How does a small protein grip a patch that is oily in the middle and charged at the edges? That is the problem posed by this site on a lipocalin/cytosolic fatty-acid binding domain-containing protein from Parabacteroides, where a loop rich in aromatic side chains lies near lysines and an arginine.

Target sequence: MNLKLTIFTYILLMNTSCIQRDIDKTTIKTIDIDKYMGKWFEIARIDHRFEHNLVGVTAQYTKLPNGKIQVINSGYWNDFSGDFKTAKGVAKITNASEPGKLKVSFFLWFYAEYNIMELDSKNYSYALIGSNTSEYLWILSRTPQLPEETIRLLLNKAEQRGYDISIVKRIKQKE

Starting binder, a 70-residue miniprotein: QLDFFLNEDDEEYQRIIAKYVAEKINGEPFPDDDDPPEREMTPEVMDLIFEMMDFYYENGAEAFKKKYLN

In silico complex, binder last:
């Protein structure tokens, strides 16, 4: 029996387990979904492969006649002179008793969680969004820039929820 | 990559990809109906979807059908 191989395998499995964290995904208890619609700028994210090289990322949310929400995500590849990319999806409320918890699909029958964990309840000017696991986190803003104090407040809330804020990336916006 | 999801001609092959991915990854036969059950978008699912879409884009519909459908 190769002891070095056994130890290496065990370490690899433990490291895989430590990548995902237990997080508090609880959502806001009330929302005016009409006020939530419209354009949002992505200010920060935990980076993932499908947004990795995107800057100037925005999301547009529009209510549909059937009660679902059209989602149009857009961004520029590498920098603002790069290719403009768009992705169209659909979102819906999972449960009327949890109005801050939605699910979103960009490909047919495959859905991911969309959890509105923090929201500026007065002006709807910023939001903290999570998904299924600790590997996904977004800060959204109505404006392309968000005050540093507000960003730090939202990051502190994410850390209290169990997210690793050391890997959160700030996203460039045109204005 | 993501631009492909918005093309009307893509709906048929998107359904083919979705059925293939569900069966391959979950190992369950996908029902032949218009309203299949919702599935979780996992990294494994996402990787296979993009692999199949990249193949379709590079090789076209005939090669795609030969590789993934029998």
């Amino acid at each position: 029996m190769n002891l070095k191989l056994t130890i290496f395998t065990y370490i690899l499995l433990m490291n895989t387990s430590c990548i995902q964290r237990d997080i508090d995904k609880t959502t806001i208890k009330t929302i005016d979904i009409d006020k939530y619609m419209g354009k949002w700028f992505e200010i920060a994210r935990i980076d993932h492969r499908f947004e990795h090289n995107l800057v100037g990322v925005t999301a547009q949310y529009t209510k549909l006649p059937n009660g679902k929400i059209q989602v149009i995500n857009s961004g520029y590849w590498n920098d603002f002179s790069g290719d403009f990319k768009t992705a169209k999806g659909v979102a819906k409320i999972t449960n009327a008793s949890e109005p801050g918890k939605l699910k979103v699909s960009f490909f047919l029958w495959f859905y991911a969680e969309y959890n509105i964990m923090e929201l500026d309840s007065k002006n709807y000017s910023y939001a903290l969004i999570g998904s299924n696991t600790s590997e996904y986190l977004w800060i959204l803003s109505r404006t392309p820039q968000l005050p540093e104090e507000t960003i730090r407040l939202l990051l502190n809330k994410a850390e209290q929820r169990g997210y690793d804020i050391s890997i959160v990336k700030r996203i460039k916006q045109k204005e | 990559q993501l631009d492909f999801f918005l093309n009307e001609d893509d709906e048929e092959y998107q359904r083919i990809i979705a059925k293939y991915v569900a069966e391959k990854i979950n190992g369950e036969p996908f029902p032949d109906d218009d309203d299949p059950p919702e599935r979780e978008m996992t990294p494994e699912v996402m990787d296979l979807i993009f692999e199949m879409m990249d193949f379709y884009y590079e090789n076209g519909a005939e090669a795609f059908k030969k590789k993934y459908l029998n």

Every structure here is computed, and every effect comes from a prediction of the interface rather than a measurement. Each mutant is made from, and compared with, the best binder so far, called the working design. Target residues are labelled as such, and all others belong to the binder.

## Mutant 1

All told, the Glu38Asn+Phe50Tyr mutant is predicted to bind more weakly. Glu38, in the binder's long loop, forms salt bridges with target Lys92 and Lys103, whereas neutral Asn38 only hydrogen-bonds to the first. Tyr50, in helix 3, keeps the contact with target Phe50, and the pose shifts. Lost charge pairing is a plausible cause, though the swaps are not tested separately.

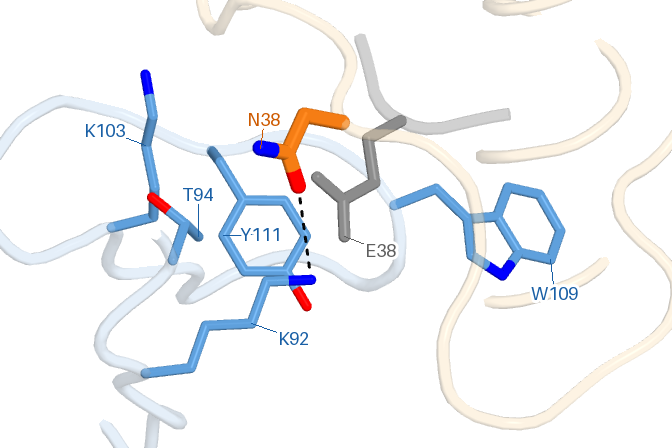
Glu38Asn beside target Lys92, Lys103 and Tyr111, with the old side chain gray, the new one orange and target residues blue. Only one of the repeated predictions is pictured each time, with dashes for its possible hydrogen bonds; some don't hold up in repeat predictions, and the text doesn't count them.

## Mutant 2

In the model, Pro43Glu+Met46Ala leaves the binder about as sticky as before. In helix 3, Pro43 only grazes target Tyr136. Glu43 hydrogen-bonds to it but sits near the like charge of target Glu135, so gain and penalty may cancel. Ala46 still reaches target Phe50. The starting binder remains the working design.

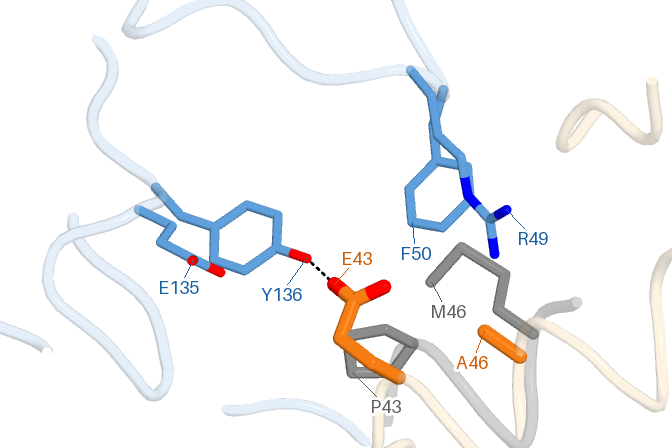
Pro43Glu+Met46Ala with target Arg49, Phe50, Glu135 and Tyr136.

## Mutant 3

The Arg39His+Glu51Asp mutant's predicted affinity increases. Loop residue His39 keeps arginine's backbone hydrogen bonds to target Trp109 and Tyr111 and its contact with target Phe110. In helix 3, Glu51 has no steady partner, but the shorter Asp51 forms a salt bridge with target Arg49. Asp47 also gains a backbone hydrogen bond to that arginine, so better anchoring there may explain the gain. This becomes the working design.

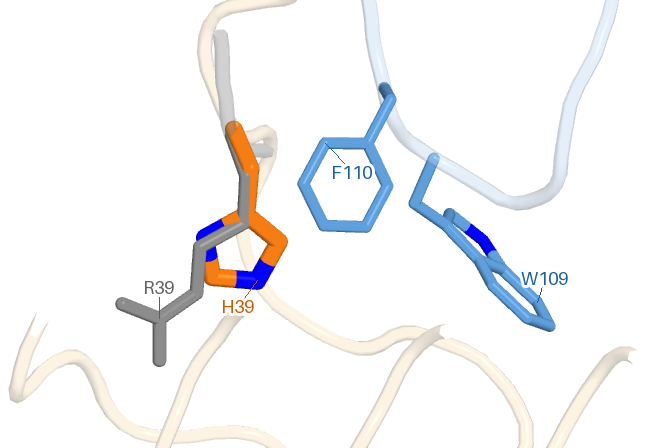
Arg39His next to target Trp109 and Phe110.

## Mutant 4

Overall, the Glu8Asp+Ala18Trp mutant is predicted to bind far more weakly. Position 8 makes no steady contact either way. Ala18, in helix 2, nestles against target Phe107 and Leu108, while Trp18 meets target Leu108, Trp109 and Phe110. The pose shifts, and Phe30 and Met41 lose their packing against target Trp109 and Tyr111 respectively. The large ring probably crowds an already close fit.

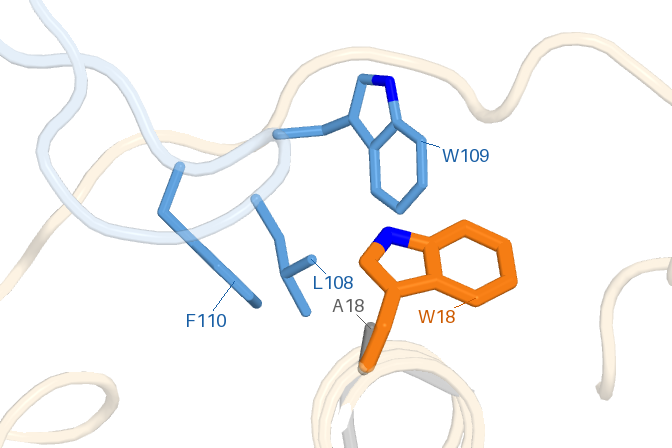
Ala18Trp with target Leu108, Trp109 and Phe110, the old binder laid onto the new pose.

## Mutant 5

Pro36Tyr+Glu40Pro+Pro43Glu renders the binder less sticky in the prediction. In the loop, Tyr36 lies against target Trp109 as proline did, while Pro40 gives up Glu40's hydrogen bond to target Asn132. Glu43 trades proline's packing against target Glu135 and Tyr136 for a hydrogen bond and a like-charge encounter. Asp47 loses its backbone bond to target Arg49. Any of these changes could contribute.

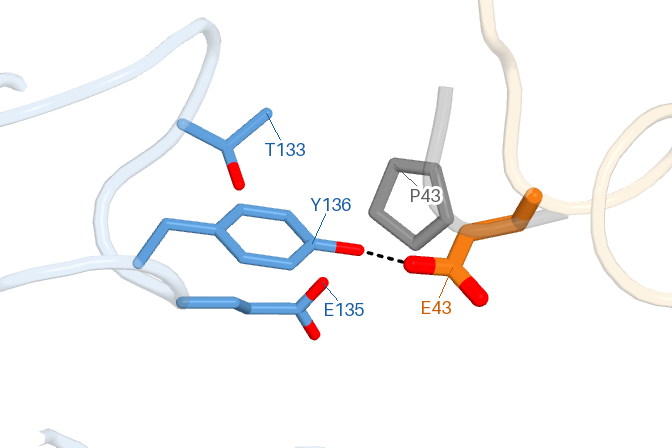
Pro43Glu near target Thr133, Glu135 and Tyr136.

## Mutant 6

The computed affinity of the Phe30Leu+Asp33Pro+Met46Ala mutant rises. Leu30 only brushes target Trp109, where Phe30 packed against it, and Ala18 regains a contact with that ring. Neither Pro33 nor Ala46 touches the target steadily. Proline may stiffen the loop, but the contacts do not explain the gain. All three swaps enter the working design.

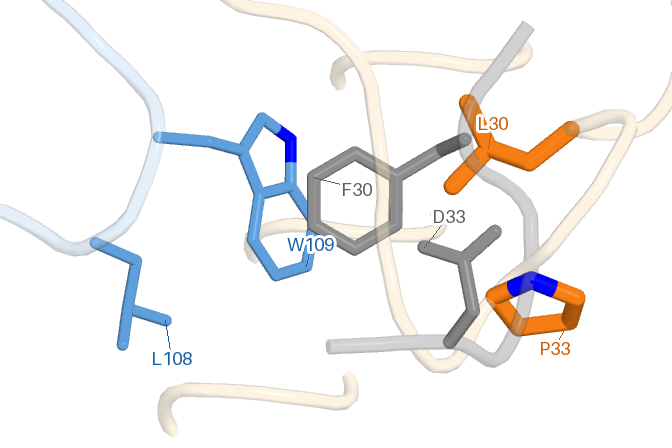
Phe30Leu+Asp33Pro with target Leu108 and Trp109.

## Mutant 7

On balance, the Ala18Gln+Glu38Met+Phe50Tyr mutant is predicted to bind much more weakly. No reliable pose emerges, so we can reason only from the old contacts. Gln18 brings a larger, polar group to the oily target loop, Met38 cannot pair with the target lysines, and Tyr50 adds a hydroxyl near target Arg49 and Phe50.

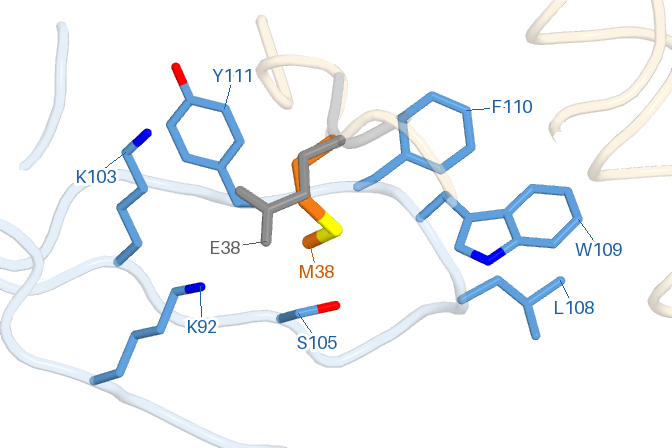
Glu38Met with target Lys92, Lys103 and Tyr111.

## Mutant 8

As modelled, Gln1Glu+Gln14Lys+His39Gln makes the binder far less sticky. Position 1 stays out of contact. In helix 2, Gln14 rests against target Phe107, but Lys14 meets target Leu108 instead. Gln39 keeps the backbone hydrogen bonds yet loses histidine's packing against target Trp109. The pose shifts and Arg15 and Ala18 each lose contact area, suggesting that helix 2 is unseated.

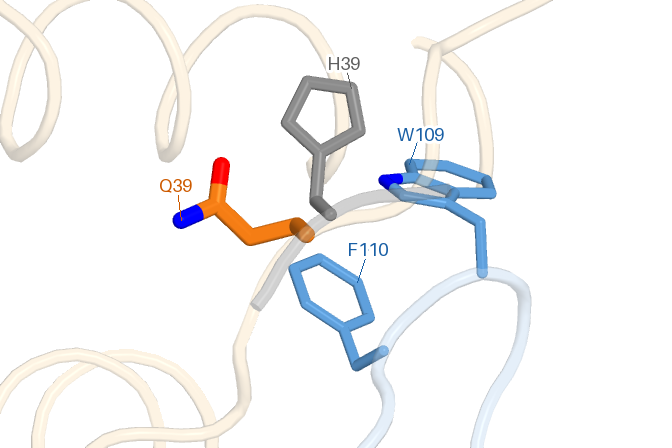
His39Gln beside target Trp109 and Phe110.

## Mutant 9

The Leu2Ile+Pro43Glu mutant's predicted affinity falls sharply. Position 2, in helix 1, scarcely reaches target Phe50 either way. Glu43 again approaches target Glu135, now without a hydrogen bond to target Tyr136. The pose shifts, and Gln14 and Arg15 leave the target loop. Uncompensated repulsion could be responsible, which would also fit the neutral result in mutant 2.

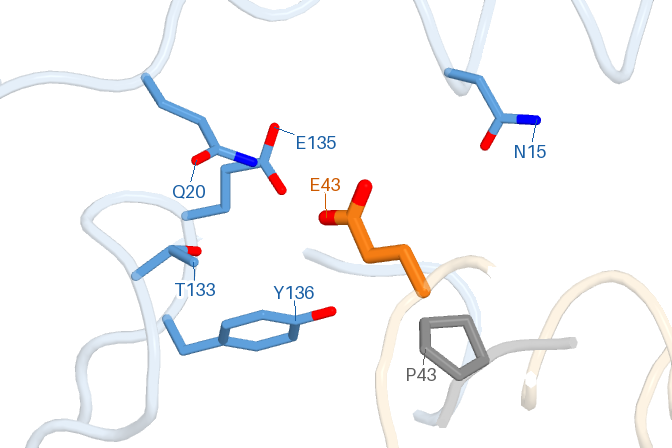
Pro43Glu with target Thr133, Glu135 and Tyr136.

## Mutant 10

All told, the Gln14Tyr+Val45Arg+Phe50Trp mutant is expected to bind far more weakly. The model cannot place it with confidence. The original residues touch target Phe107, Phe110 and Phe50 respectively, and every replacement is larger. Arg45 also puts a charge where valine covered an aromatic ring. Crowding or charge burial is plausible.

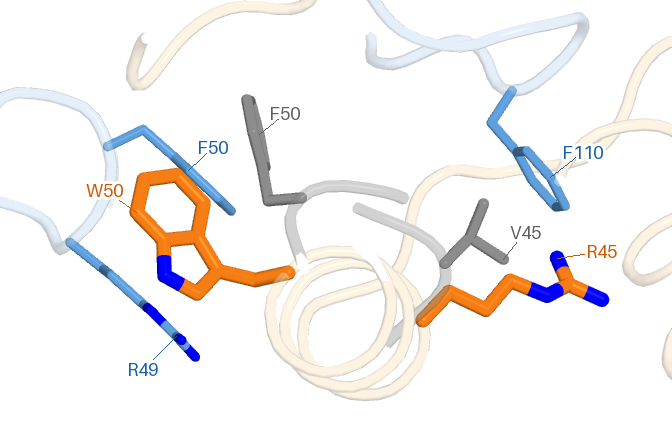
Val45Arg+Phe50Trp with target Arg49, Phe50 and Phe110.

## Mutant 11

Glu38Ile+His39Met leaves the binder much less sticky by prediction. Again the pose is uncertain. Ile38 cannot form glutamate's salt bridges, and Met39 removes the ring lying against target Trp109 and Phe110. Added hydrophobicity seems a poor substitute here.

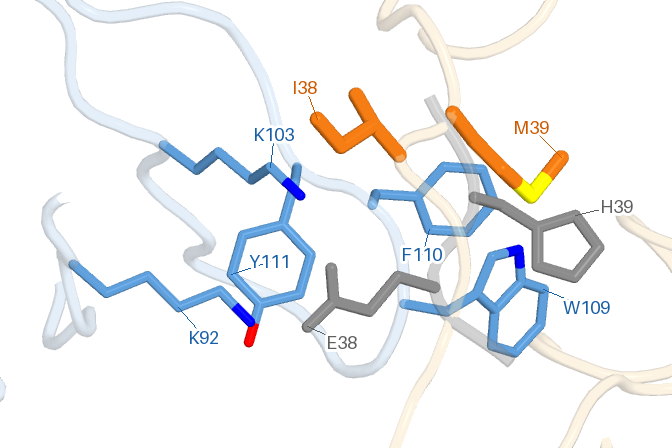
Glu38Ile+His39Met with target Lys92, Lys103, Trp109 and Phe110.

## Mutant 12

The modelled affinity of the Gln1Thr+Ile17Val+Glu38Lys mutant drops steeply. No dependable pose is found. Gln1 has no steady contact to lose, and Val17 shortens a helix 2 side chain that touches target Phe107. Lys38 reverses the charge facing target Lys92 and Lys103, making repulsion the likeliest explanation.

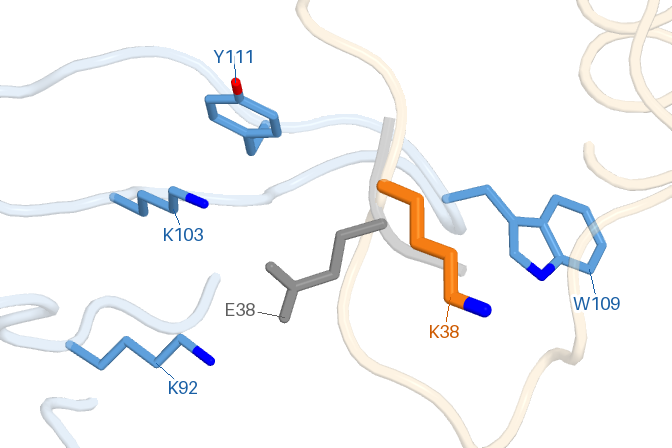
Glu38Lys near target Lys92 and Lys103.

## Mutant 13

Taken together, Leu6Asn+Ala18Met+Asp54Leu is predicted to weaken binding greatly. Asn6, in helix 1, loses leucine's contacts with target Thr86 and Ala87. Leu54, in helix 3, forfeits a salt bridge to target Arg49. Met18, like Trp18 earlier, exchanges target Phe107 for Phe110 as the pose shifts. Each swap offers a possible cause.

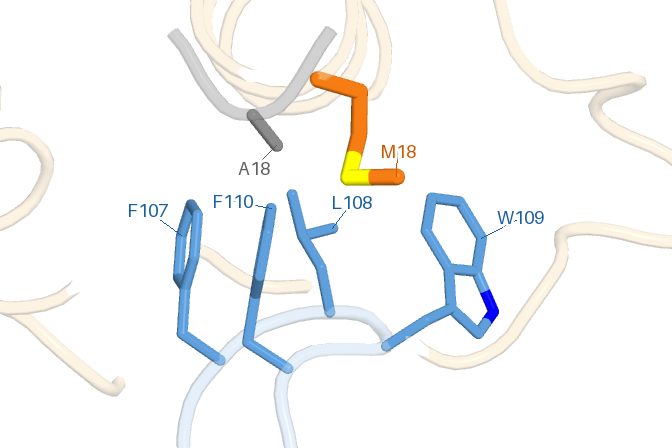
Ala18Met with target Phe107, Leu108, Trp109 and Phe110.

## Mutant 14

In the model, Pro37His+Glu40Phe renders the binder far less sticky. Loop position 37 only skims target Trp109 either way. Phe40 replaces the hydrogen bond to target Asn132 with packing against that residue and target Glu113. A nonpolar ring may suit this polar patch poorly, and losing Pro37 may loosen the loop, but the contacts hardly explain so large a drop.

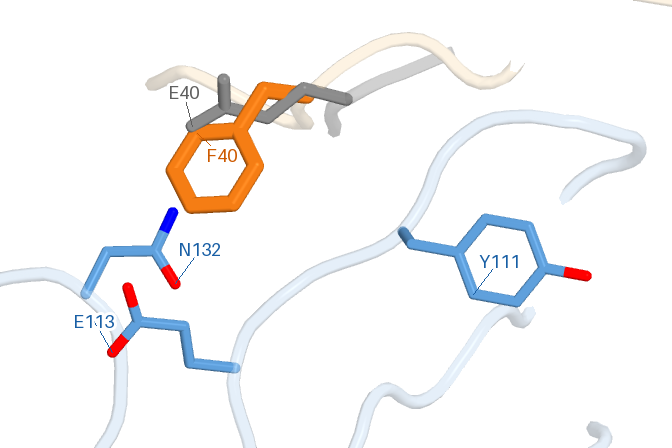
Glu40Phe beside target Tyr111, Glu113 and Asn132.

## Mutant 15

The Phe5Leu+Ala18Val+Leu30Val mutant's predicted affinity decreases greatly. Position 5 has no steady contact before or after. Val18 keeps alanine's partners and adds target Phe110, and Val30 packs against target Trp109, but Arg15 loses target Leu108. Added contacts do not ensure a better interface. Branched valine may fit helix 2 poorly, though the contacts leave the cause unclear.

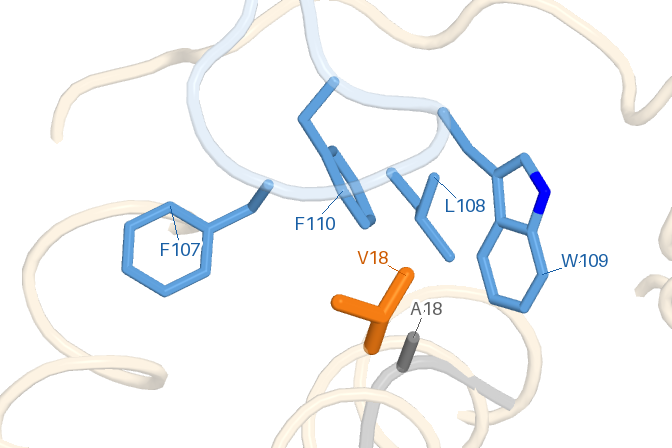
Ala18Val with target Phe107, Leu108, Trp109 and Phe110.

## Mutant 16

Overall, the Glu23Lys+Pro36Tyr+Glu40Pro mutant is predicted to bind more strongly. Position 23, in helix 2, has no steady contact either way. Tyr36 keeps the contact with target Trp109, while Pro40 drops the bond to target Asn132 and grazes target Phe110 and Tyr111. The binder adopts a different pose, so local contacts cannot settle the cause. Both loop swaps also appear in mutant 5, with Pro43Glu and on an earlier background, so their effect seems to depend on context. All three swaps are kept.

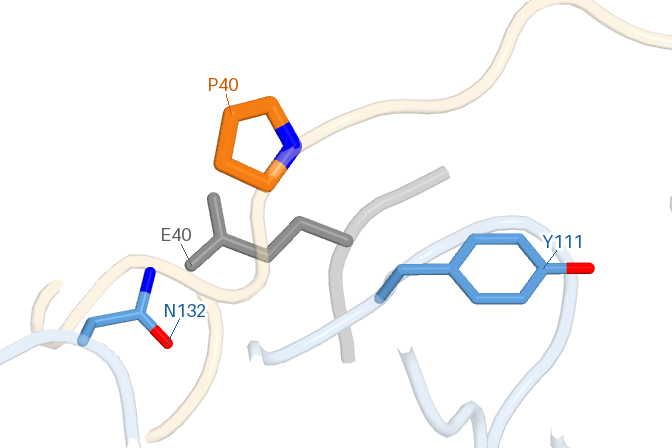
Glu40Pro next to target Tyr111 and Asn132.

## What this target asks of a binder

Mutant 16 is the best design overall, with a confidently modelled interface and far stronger predicted binding than the start. It carries Glu23Lys+Phe30Leu+Asp33Pro+Pro36Tyr+Arg39His+Glu40Pro+Met46Ala+Glu51Asp.

Final binder: QLDFFLNEDDEEYQRIIAKYVAKKINGEPLPDPDDYPEHPMTPEVADLIFDMMDFYYENGAEAFKKKYLN

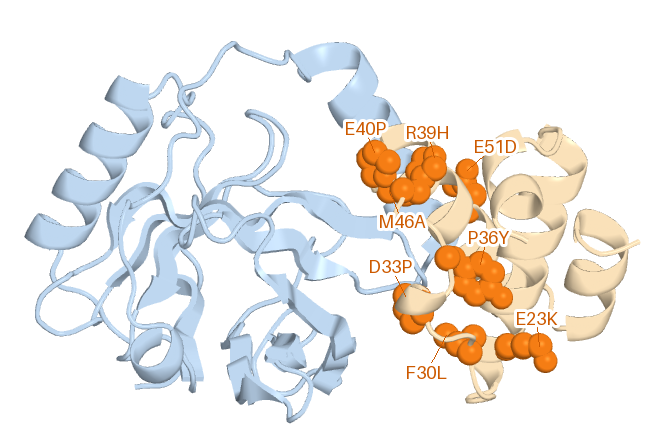
The final complex, with the target pale blue, the binder pale orange and side chains that differ from the start as orange spheres.

The predictions favor nonpolar and aromatic cover for the target's oily loop. In the final pose, Val21 and Ile49 meet target Phe107, while Tyr20, Leu30 and Pro33 meet target Leu108. Phe5 and Tyr36 lie against target Trp109, and Tyr13, Ile17, Met41 and Val45 against target Phe110. His39 and Met41 secure this stretch through backbone hydrogen bonds, and the binder's Phe50 rests against target Phe50.

Around that core, they favor acids facing the target's bases: Glu38 for target Lys92 and Lys103, Asp34 for target Lys68 and Lys92, and Asp47, Asp51 and Asp54 for target Arg49.

They argue against removing or reversing the charge at position 38, enlarging Phe50, placing an acid at position 43 beside target Glu135 and, at least in the earlier pose, enlarging Ala18. Because every mutant combines swaps, these preferences are inferences from recurring patterns.